# Replacements in an antibody Fv modeled against an LprI-domain protein

The starting design was an Fv modeled against a helical surface of a lysozyme inhibitor LprI N-terminal domain-containing protein from Roseobacteraceae.

Target: MKTLICAVTFAALCSPLWGQVQGAEACLAKAMQNGTDPTLCLDAPDAACMDNAQETPVVSTSCFAENRAQWGAAIGKRMDMLPDTTDTTVARIEARYDVIGAMVQCDRIEALAKAASDLSGPQIALQKERCLARANALTYVRLFARTHPAVEDSQ

Starting design: VH: EVQLVQSGAEVKKPGSSVKVSCKASGGSKFYYSQSWVRQAPGQGLEWMGVISQFLLYIDYAQKFQGRVTITADESTSTAYMELSSLRSEDTAVYYCARGPYYDDDSALLYWGQGTLVTVSS VL: NFMLTQPHSVSESPGKTVTISCTRSSGSIVAQFVQWYQQRPGSAPTTVIYRTFKRASGVPDRFSGSIDSSSNSASLTISGLKTEDEADYYCQSSGNSAYRVVFGGGTKLTVL

Predicted structure:
Amino acid sequence: MKTLICAVTFAALCSPLWGQVQGAEACLAKAMQNGTDPTLCLDAPDAACMDNAQETPVVSTSCFAENRAQWGAAIGKRMDMLPDTTDTTVARIEARYDVIGAMVQCDRIEALAKAASDLSGPQIALQKERCLARANALTYVRLFARTHPAVEDSQ
Amino acid sequence: EVQLVQSGAEVKKPGSSVKVSCKASGGSKFYYSQSWVRQAPGQGLEWMGVISQFLLYIDYAQKFQGRVTITADESTSTAYMELSSLRSEDTAVYYCARGPYYDDDSALLYWGQGTLVTVSS
Amino acid sequence: NFMLTQPHSVSESPGKTVTISCTRSSGSIVAQFVQWYQQRPGSAPTTVIYRTFKRASGVPDRFSGSIDSSSNSASLTISGLKTEDEADYYCQSSGNSAYRVVFGGGTKLTVL
């Protein structure tokens, strides 16, 4: 869990200083350097949105929509910054189809929940938005790993 | 922050075509969606269609299917909307609008200044 | 296929609060986000509220969005009404399985 740093002494809630994706590049770079699972960098933003999922699913849905949007922006920014090489062209193509494929699977999960579950409409919407937020997060992880120079690539 | 700048006003004859451009500055070159919306004098907003460069997806409102073509040029960050077989009821201000993210986000956060197209004989 | 219904006009005095409704005809109002746009005469629309509750950059906090599941509607609320708030307001949402955009018919706000 990211450490909360309160430089200003507010009596109210102290939120994490990094947004859902803001520290992701540092987390991912460290995971790649250490050979640990980079998808663990996604857990804190995902978990934070589930605090109210049972009682107020519309709040959790809005939280996941924000996560999805921030991961989407991170994907876009990274794609824009990369030089035009064969490797980066391949990485951009992979990211495009990762998103397209994940959207199809999130639609499938939604359809199955409507047909075969006891979930309410708001809970199905929450489940779908979480699916889409995770899809963008995983797409970003793969894009980062594929385009980030390894520390030891010259060995 | 995204800025959208559209081509200037046009006067067209019935039966002709118009092509409106929309140049983006700021925002993503690869990961965006962009809608076209028109507004006839004294009327509300009418969605015409969308292009997503990232998802390779184009969709048109049924009313315009067959008459509208939406394209984009990544190298110039410019999108285009062409409307053919113009009639007087196509007289409107045409807007481009873009969300902050790719086309799964239907929010139109950024709007161009509008292009008046007048169709008259 | 759905419609978004708004009142044709609303009016209120400076300093007061106004609420503009947006009722969805089919499908749940909470299943898709609702946006609100402001359009002053002769100008392009600008975004006030997106993703149902979130103010766009530069929008004063006296603008807020809300949802009412029981009436299947969204609302834009403007408190501390100012004369510069006089404009047309459009709600907007989308369909469940398509990237299609649907606008409400628009509401003319008059500040008396």
């Amino acid at each position: 869990m990211k450490t909360l740093i309160c430089a200003v002494t507010f009596a109210a809630l102290c939120s994490p200083l990094w947004g859902q994706v803001q520290g992701a590049e540092a987390c991912l770079a460290k995971a790649m350097q250490n050979g640990t699972d980079p998808t663990l960098c996604l857990d804190a933003p995902d978990a934070a949105c589930m605090d109210n999922a049972q009682e107020t699913p519309v709040v959790s849905t809005s939280c996941f929509a924000e996560n999805r949007a921030q991961w989407g922006a991170a994907i876009g920014k990274r794609m824009d910054m990369l030089p035009d090489t064969t490797d980066t062209t391949v990485a951009r193509i992979e990211a495009r189809y990762d998103v397209i494929g994940a959207m199809v699977q999130c639609d499938r999960i939604e359809a199955l929940a409507k047909a075969a579950s006891d979930l309410s409409g708001p809970q199905i919407a929450l489940q779908k938005e979480r699916c889409l937020a995770r899809a963008n997060a995983l797409t970003y992880v793969r894009l980062f790993a594929r385009t980030h120079p390894a520390v030891e690539d010259s060995q | 922050e995204v800025q959208l700048v559209q081509s200037g006003a046009e006067v067209k004859k019935p039966g002709s075509s118009v092509k409106v451009s929309c140049k983006a500055s700021g925002g993503s070159k690869f990961y965006y969606s962009q809608s076209w919306v028109r507004q006839a004098p004294g009327q509300g907003l009418e969605w015409m269609g969308v292009i997503s460069q990232f998802l390779l997806y184009i969709d048109y409102a049924q009313k315009f299917q067959g008459r509208v073509t939406i394209t984009a040029d990544e190298s110039t960050s410019t999108a285009y909307m062409e409307l053919s077989s113009l009639r007087s009821e196509d007289t409107a201000v045409y807007y481009c609008a873009r969300g902050p993210y790719y086309d799964d986000d239907s929010a139109l956060l950024y709007w161009g200044q509008g292009t008046l197209v007048t169709v008259s004989s | 296929n759905f419609m978004l219904t708004q009142p044709h006009s609303v009016s209120e005095s400076p300093g007061k609060t106004v609420t503009i409704s947006c009722t969805r005809s089919s499908g749940s109002i909470v299943a898709q986000f609702v946006q609100w746009y402001q359009q002053r005469p002769g100008s392009a629309p600008t975004t006030v509220i997106y993703r149902t509750f979130k103010r766009a950059s530069g929008v004063p906090d006296r603008f807020s969005g809300s949802i009412d599941s029981s009436s299947n509607s969204a609302s834009l609320t403007i408190s501390g009404l100012k004369t510069e708030d006089e404009a047309d307001y459009y709600c907007q949402s989308s369909g469940n399985s398509a990237y299609r955009v649907v606008f409400g018919g628009g509401t003319k706000l008059t500040v008396l």

All complexes and binding outcomes were computed, not measured. Binder residues carry the prefix H: (heavy) or L: (light) and are numbered sequentially along each chain; target residues have no prefix.

CDR-H1 lay along the target from G72 to D80, CDR-H2 covered R96, V99 and M103, and CDR-H3 reached R68, A73 and N136. The light chain touched A65 and M103 and formed salt bridges to E66. Each mutant was built on and compared with the reference, the best design up to that point.

## H:Y102->V

H:Y102 in CDR-H3 hydrogen-bonded to R68 and N136 and rested against V99. Its replacement was predicted to be neutral, and the reference was kept. Valine made no lasting contact, suggesting that the tyrosine's interactions were dispensable or offset by new packing at Y97 and T61.

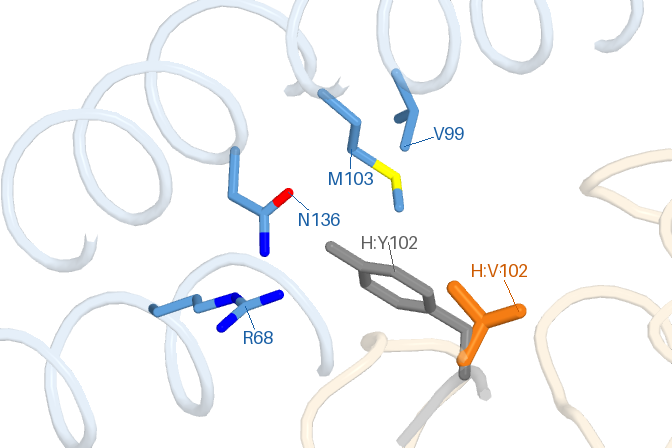
H:Y102->V (old side chain gray, new orange) with target residues R68, V99, M103 and N136 (blue). Only one of the repeated predictions is pictured each time, with dashes for its possible hydrogen bonds; the discussion ignores those that don't recur across predictions.

## H:F30->S/H:Y31->G/H:L56->D

H:F30 contacted M79, D80 and R92, H:Y31 covered G72, I75 and G76, and H:L56 leaned on R96. The mutant was predicted to be severely damaging. No reliable binding geometry emerged, possibly because so much nonpolar surface was removed at once.

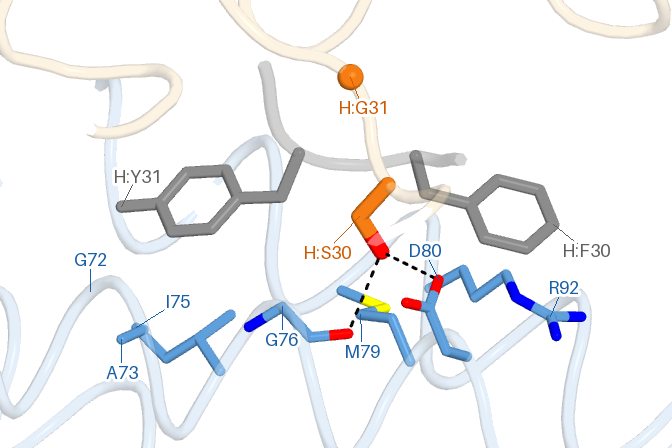
H:F30->S/H:Y31->G near G72, I75, G76, M79, D80 and R92.

## H:K29->N/L:K54->N

The H:K29 backbone hydrogen-bonded to D80, while L:K54 in CDR-L2 paired with E66. These replacements were predicted to destabilize the complex greatly, leaving the Fv's placement uncertain. Loss of the salt bridge was a plausible cause, although neither replacement was tested alone.

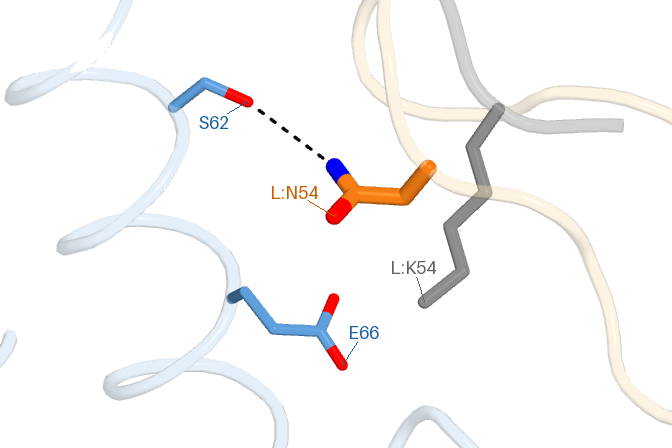
L:K54->N beside S62 and E66.

## H:S28->G/H:L55->V

H:S28 in CDR-H1 hydrogen-bonded to D80, and H:L55 in CDR-H2 sat against V99 and M103. The pair was predicted to be tolerated but was not carried forward. The hydrogen bonds from H:S28 and H:K29 to D80 disappeared, while valine met I100 and H:E74 formed a salt bridge with R96, perhaps in compensation.

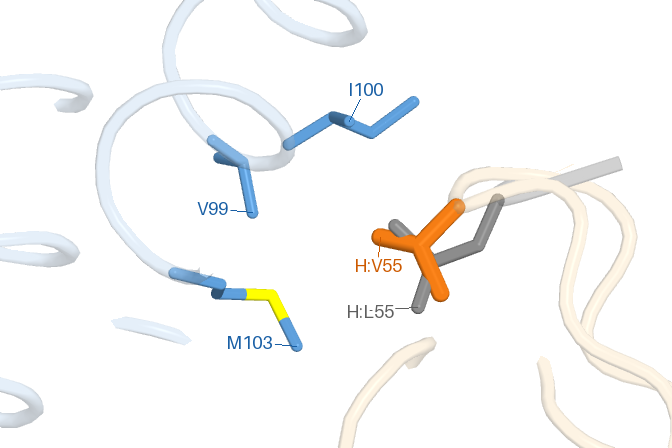
H:L55->V with V99, I100 and M103.

## H:Y31->G/H:L56->D

H:Y31 lay over G72, I75 and G76, and H:L56 against R96. Even with H:F30 retained, the mutant was predicted to be strongly deleterious and could not be placed reliably. Glycine probably left the helix uncovered, and aspartate may have substituted poorly for leucine's packing despite the nearby arginine.

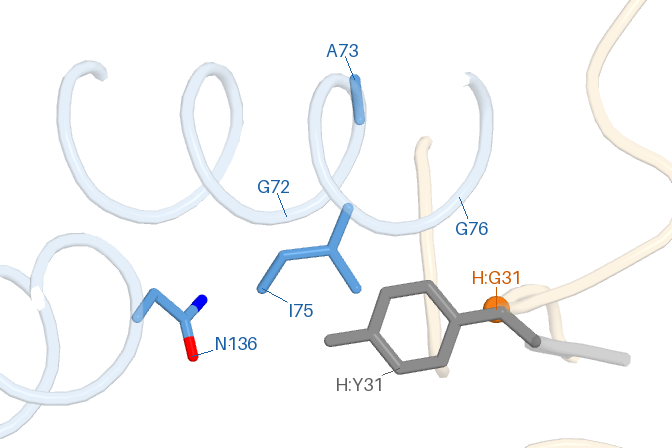
H:Y31->G opposite G72, I75 and G76.

## H:Y31->L/H:L55->I

Here H:Y31, on the G72–G76 stretch, was replaced together with H:L55, on V99 and M103. The predicted effect was neutral, so the reference stood. Leucine still reached I75 and G76, and isoleucine contacted I100 and M103, suggesting that other hydrophobic shapes could serve at both sites.

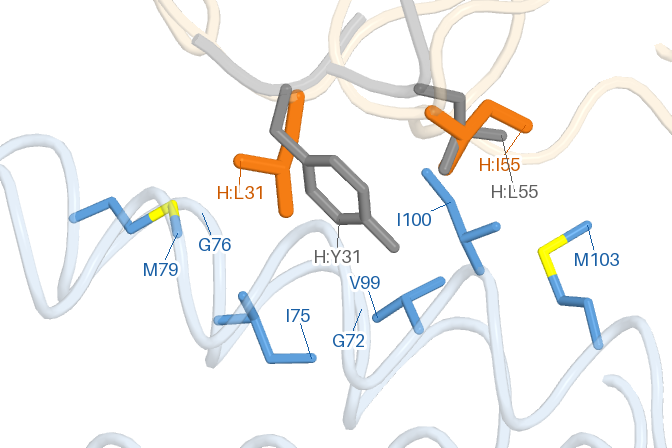
H:Y31->L/H:L55->I with I75, G76, V99, I100 and M103.

## H:Y101->W/L:A31->S

H:Y101 in CDR-H3 rested on A73, whereas L:A31 in CDR-L1 only grazed A125. The mutant was predicted to be advantageous and became the reference.

Tryptophan hydrogen-bonded to the G72 backbone and packed against G72, I75 and V99; serine merely brushed E110 and K114. The Fv shifted, drawing H:F30 away from M79 and D80. The indole, a broad ring with an NH donor, probably suited the backbone exposed at glycine, though its effect was not isolated.

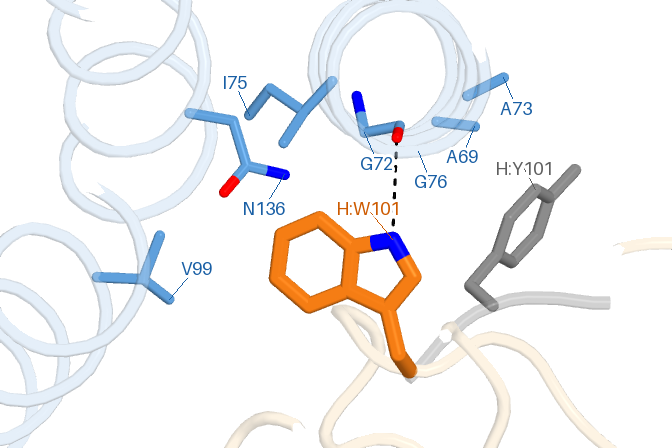
H:Y101->W among G72, A73, I75 and V99.

## H:D103->E/L:F53->I/L:A98->P

In the new reference, H:D103 formed a salt bridge with R68, L:F53 contacted V58, and L:A98 had no consistent partner. Together the replacements were predicted to be damaging. Glutamate scarcely reached R68, isoleucine moved to S62, and proline remained unengaged. L:K54 also parted from E66, so weaker charge pairing may have been responsible.

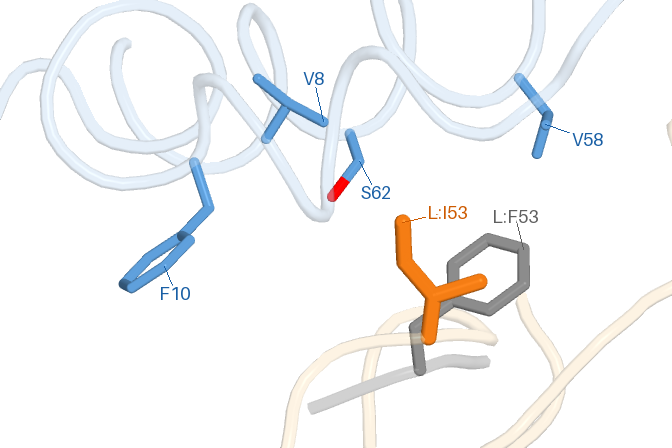
L:F53->I near V58 and S62.

## H:S28->N/H:Y102->L/L:F53->Y

H:S28 hydrogen-bonded to D80, H:Y102 engaged A69 and G72, and L:F53 lay on V58. The combination was predicted to be tolerated, without displacing the reference. Asparagine settled against G76, leucine lost contact, and tyrosine stayed on V58. A shift of the Fv restored H:K29 to D80 and H:F30 to M79, possibly balancing the losses.

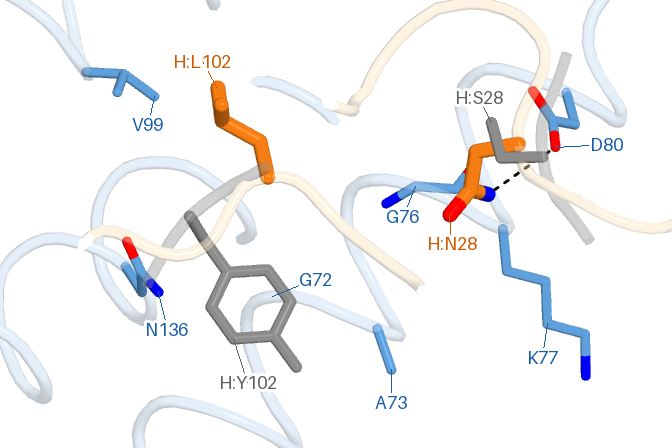
H:S28->N/H:Y102->L with G72, G76, D80 and V99.

## H:F30->S

By now H:F30 made only marginal contact with R96. Serine was predicted to be neutral and was not adopted. It just skimmed D80, consistent with the ring contributing little in this orientation.

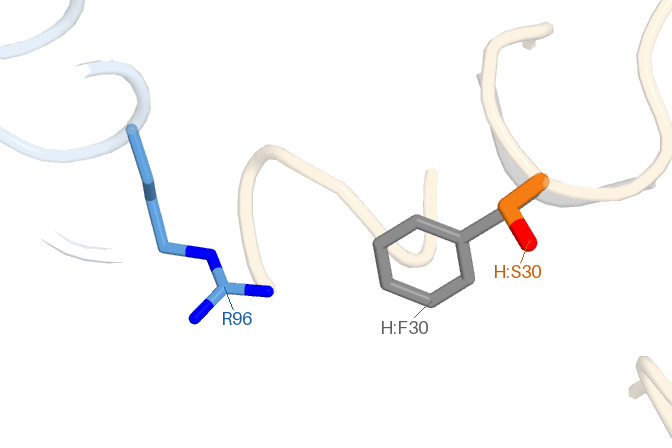
H:F30->S next to R96.

## L:F53->L

L:F53 in CDR-L2 packed against V58. Leucine was predicted to be tolerated, leaving the reference unchanged. It preserved that contact, which L:I67 joined, so an aromatic ring appeared unnecessary.

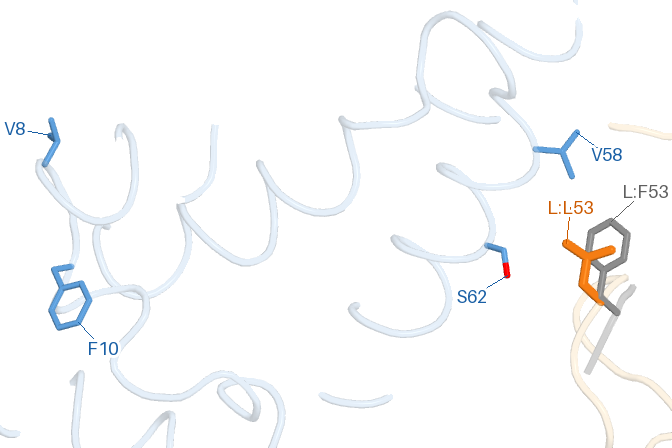
L:F53->L alongside V58 and S62.

## H:S28->A

H:S28 hydrogen-bonded to D80. Alanine was predicted to destabilize the complex. Lacking a hydroxyl, it could not keep that bond, and the bond from H:W101 to G72 was also lost. Both losses may have mattered; glycine and asparagine had been tolerated here, but alongside other replacements and new contacts.

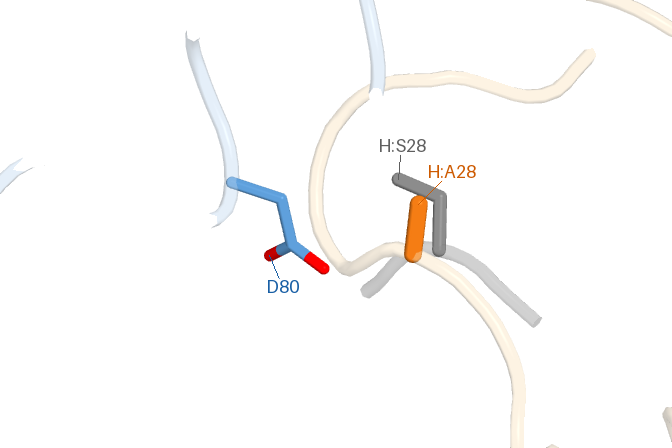
H:S28->A facing D80.

## H:L55->Y

H:L55 occupied the hydrophobic patch at V99 and M103. The prediction for tyrosine was strongly deleterious, with no dependable arrangement of the complex. Since mutants containing valine or isoleucine had been tolerated, the ring was probably too bulky.

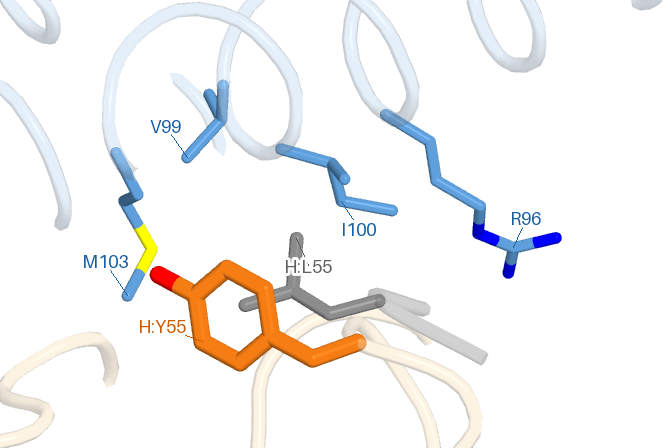
H:L55->Y with R96, V99, I100 and M103.

## H:L55->V/H:L56->H/L:F33->R

H:L55 contacted V99 and M103, H:L56 met R96, and L:F33 in CDR-L1 lay against T61, A65 and E129. This mutant was predicted to be highly damaging, and its position remained unresolved. Valine's earlier tolerance pointed tentatively to the other replacements, which put polar or charged groups at packing sites.

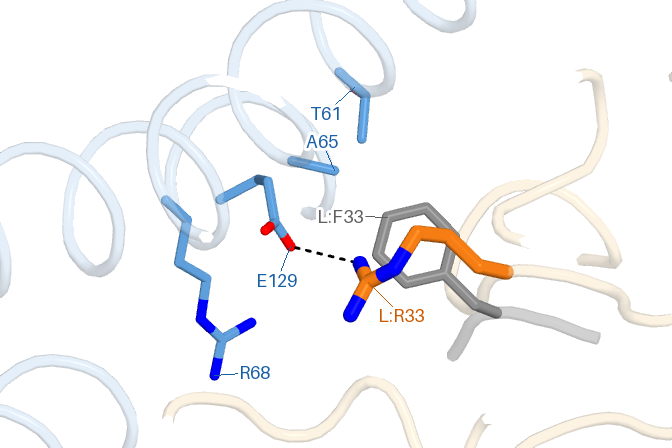
L:F33->R near T61, A65, R68 and E129.

## L:A98->R

L:A98 in CDR-L3 had no persistent contact with the target. Arginine was predicted to stabilize the complex and was carried into the reference. It formed a salt bridge with D107, packed against M103 and hydrogen-bonded to that residue's backbone. Its reach and charge apparently outweighed any repulsion from nearby R68.

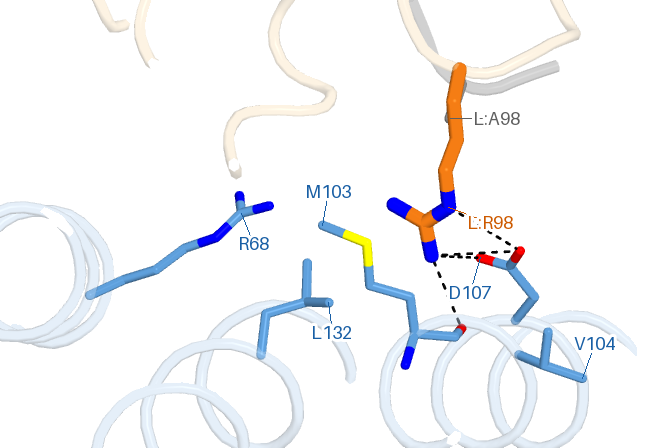
L:A98->R with R68, M103 and D107.

## H:D103->E/L:S28->D/L:Q32->R

H:D103 paired with R68, while L:S28 and L:Q32 in CDR-L1 lacked stable partners. The mutant was predicted to be beneficial and became the reference.

L:R32 formed a salt bridge with E110, despite lying near K114 and K128, both of which gained hydrogen bonds with L:S31. H:E103 exchanged the R68 salt bridge for a backbone hydrogen bond, and L:D28 only approached G121. Closer engagement of CDR-L1 was a likely explanation, but the contributions were not separated.

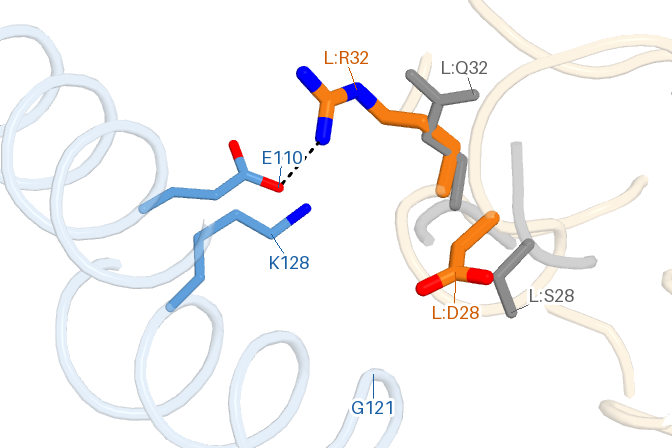
L:S28->D/L:Q32->R near E110, G121 and K128.

## H:Y101->W/H:D103->E/L:S28->D/L:A31->S/L:Q32->R/L:A98->R

The last reference was the best design overall, and its accumulated replacements were predicted to be highly advantageous relative to the start. Its interface was modeled with confidence, although the earlier L:R98 contacts were no longer evident.

Final design: VH: EVQLVQSGAEVKKPGSSVKVSCKASGGSKFYYSQSWVRQAPGQGLEWMGVISQFLLYIDYAQKFQGRVTITADESTSTAYMELSSLRSEDTAVYYCARGPWYEDDSALLYWGQGTLVTVSS VL: NFMLTQPHSVSESPGKTVTISCTRSSGDIVSRFVQWYQQRPGSAPTTVIYRTFKRASGVPDRFSGSIDSSSNSASLTISGLKTEDEADYYCQSSGNSRYRVVFGGGTKLTVL

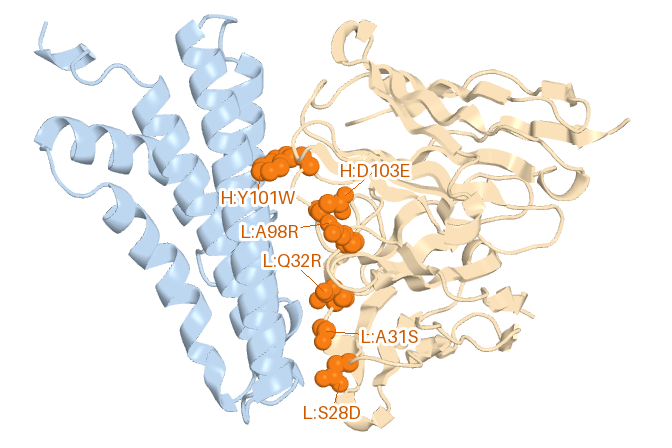
The final complex, with the target pale blue, the binder pale orange and side chains differing from the start as orange spheres.

## What the predictions favored

The predictions favored a hydrophobic center: tryptophan at heavy position 101 against G72, I75 and V99, a substantial side chain such as tyrosine or leucine at H:Y31, and an aliphatic one at H:L55. H:L56, L:F33 and the unvaried H:F54 extended this packing. Around it, they favored matched polar partners, namely H:S28 with D80, L:R51 and L:K54 with E66, and arginines at light positions 98 and 32 within reach of D107 and E110.

H:Y102, L:F53 and, once disengaged, H:F30 allowed some variation. The changes to avoid were tyrosine at H:L55, alanine at H:S28, and combinations that broke the L:K54 salt bridge or stripped nonpolar packing from H:Y31, H:L56 or L:F33.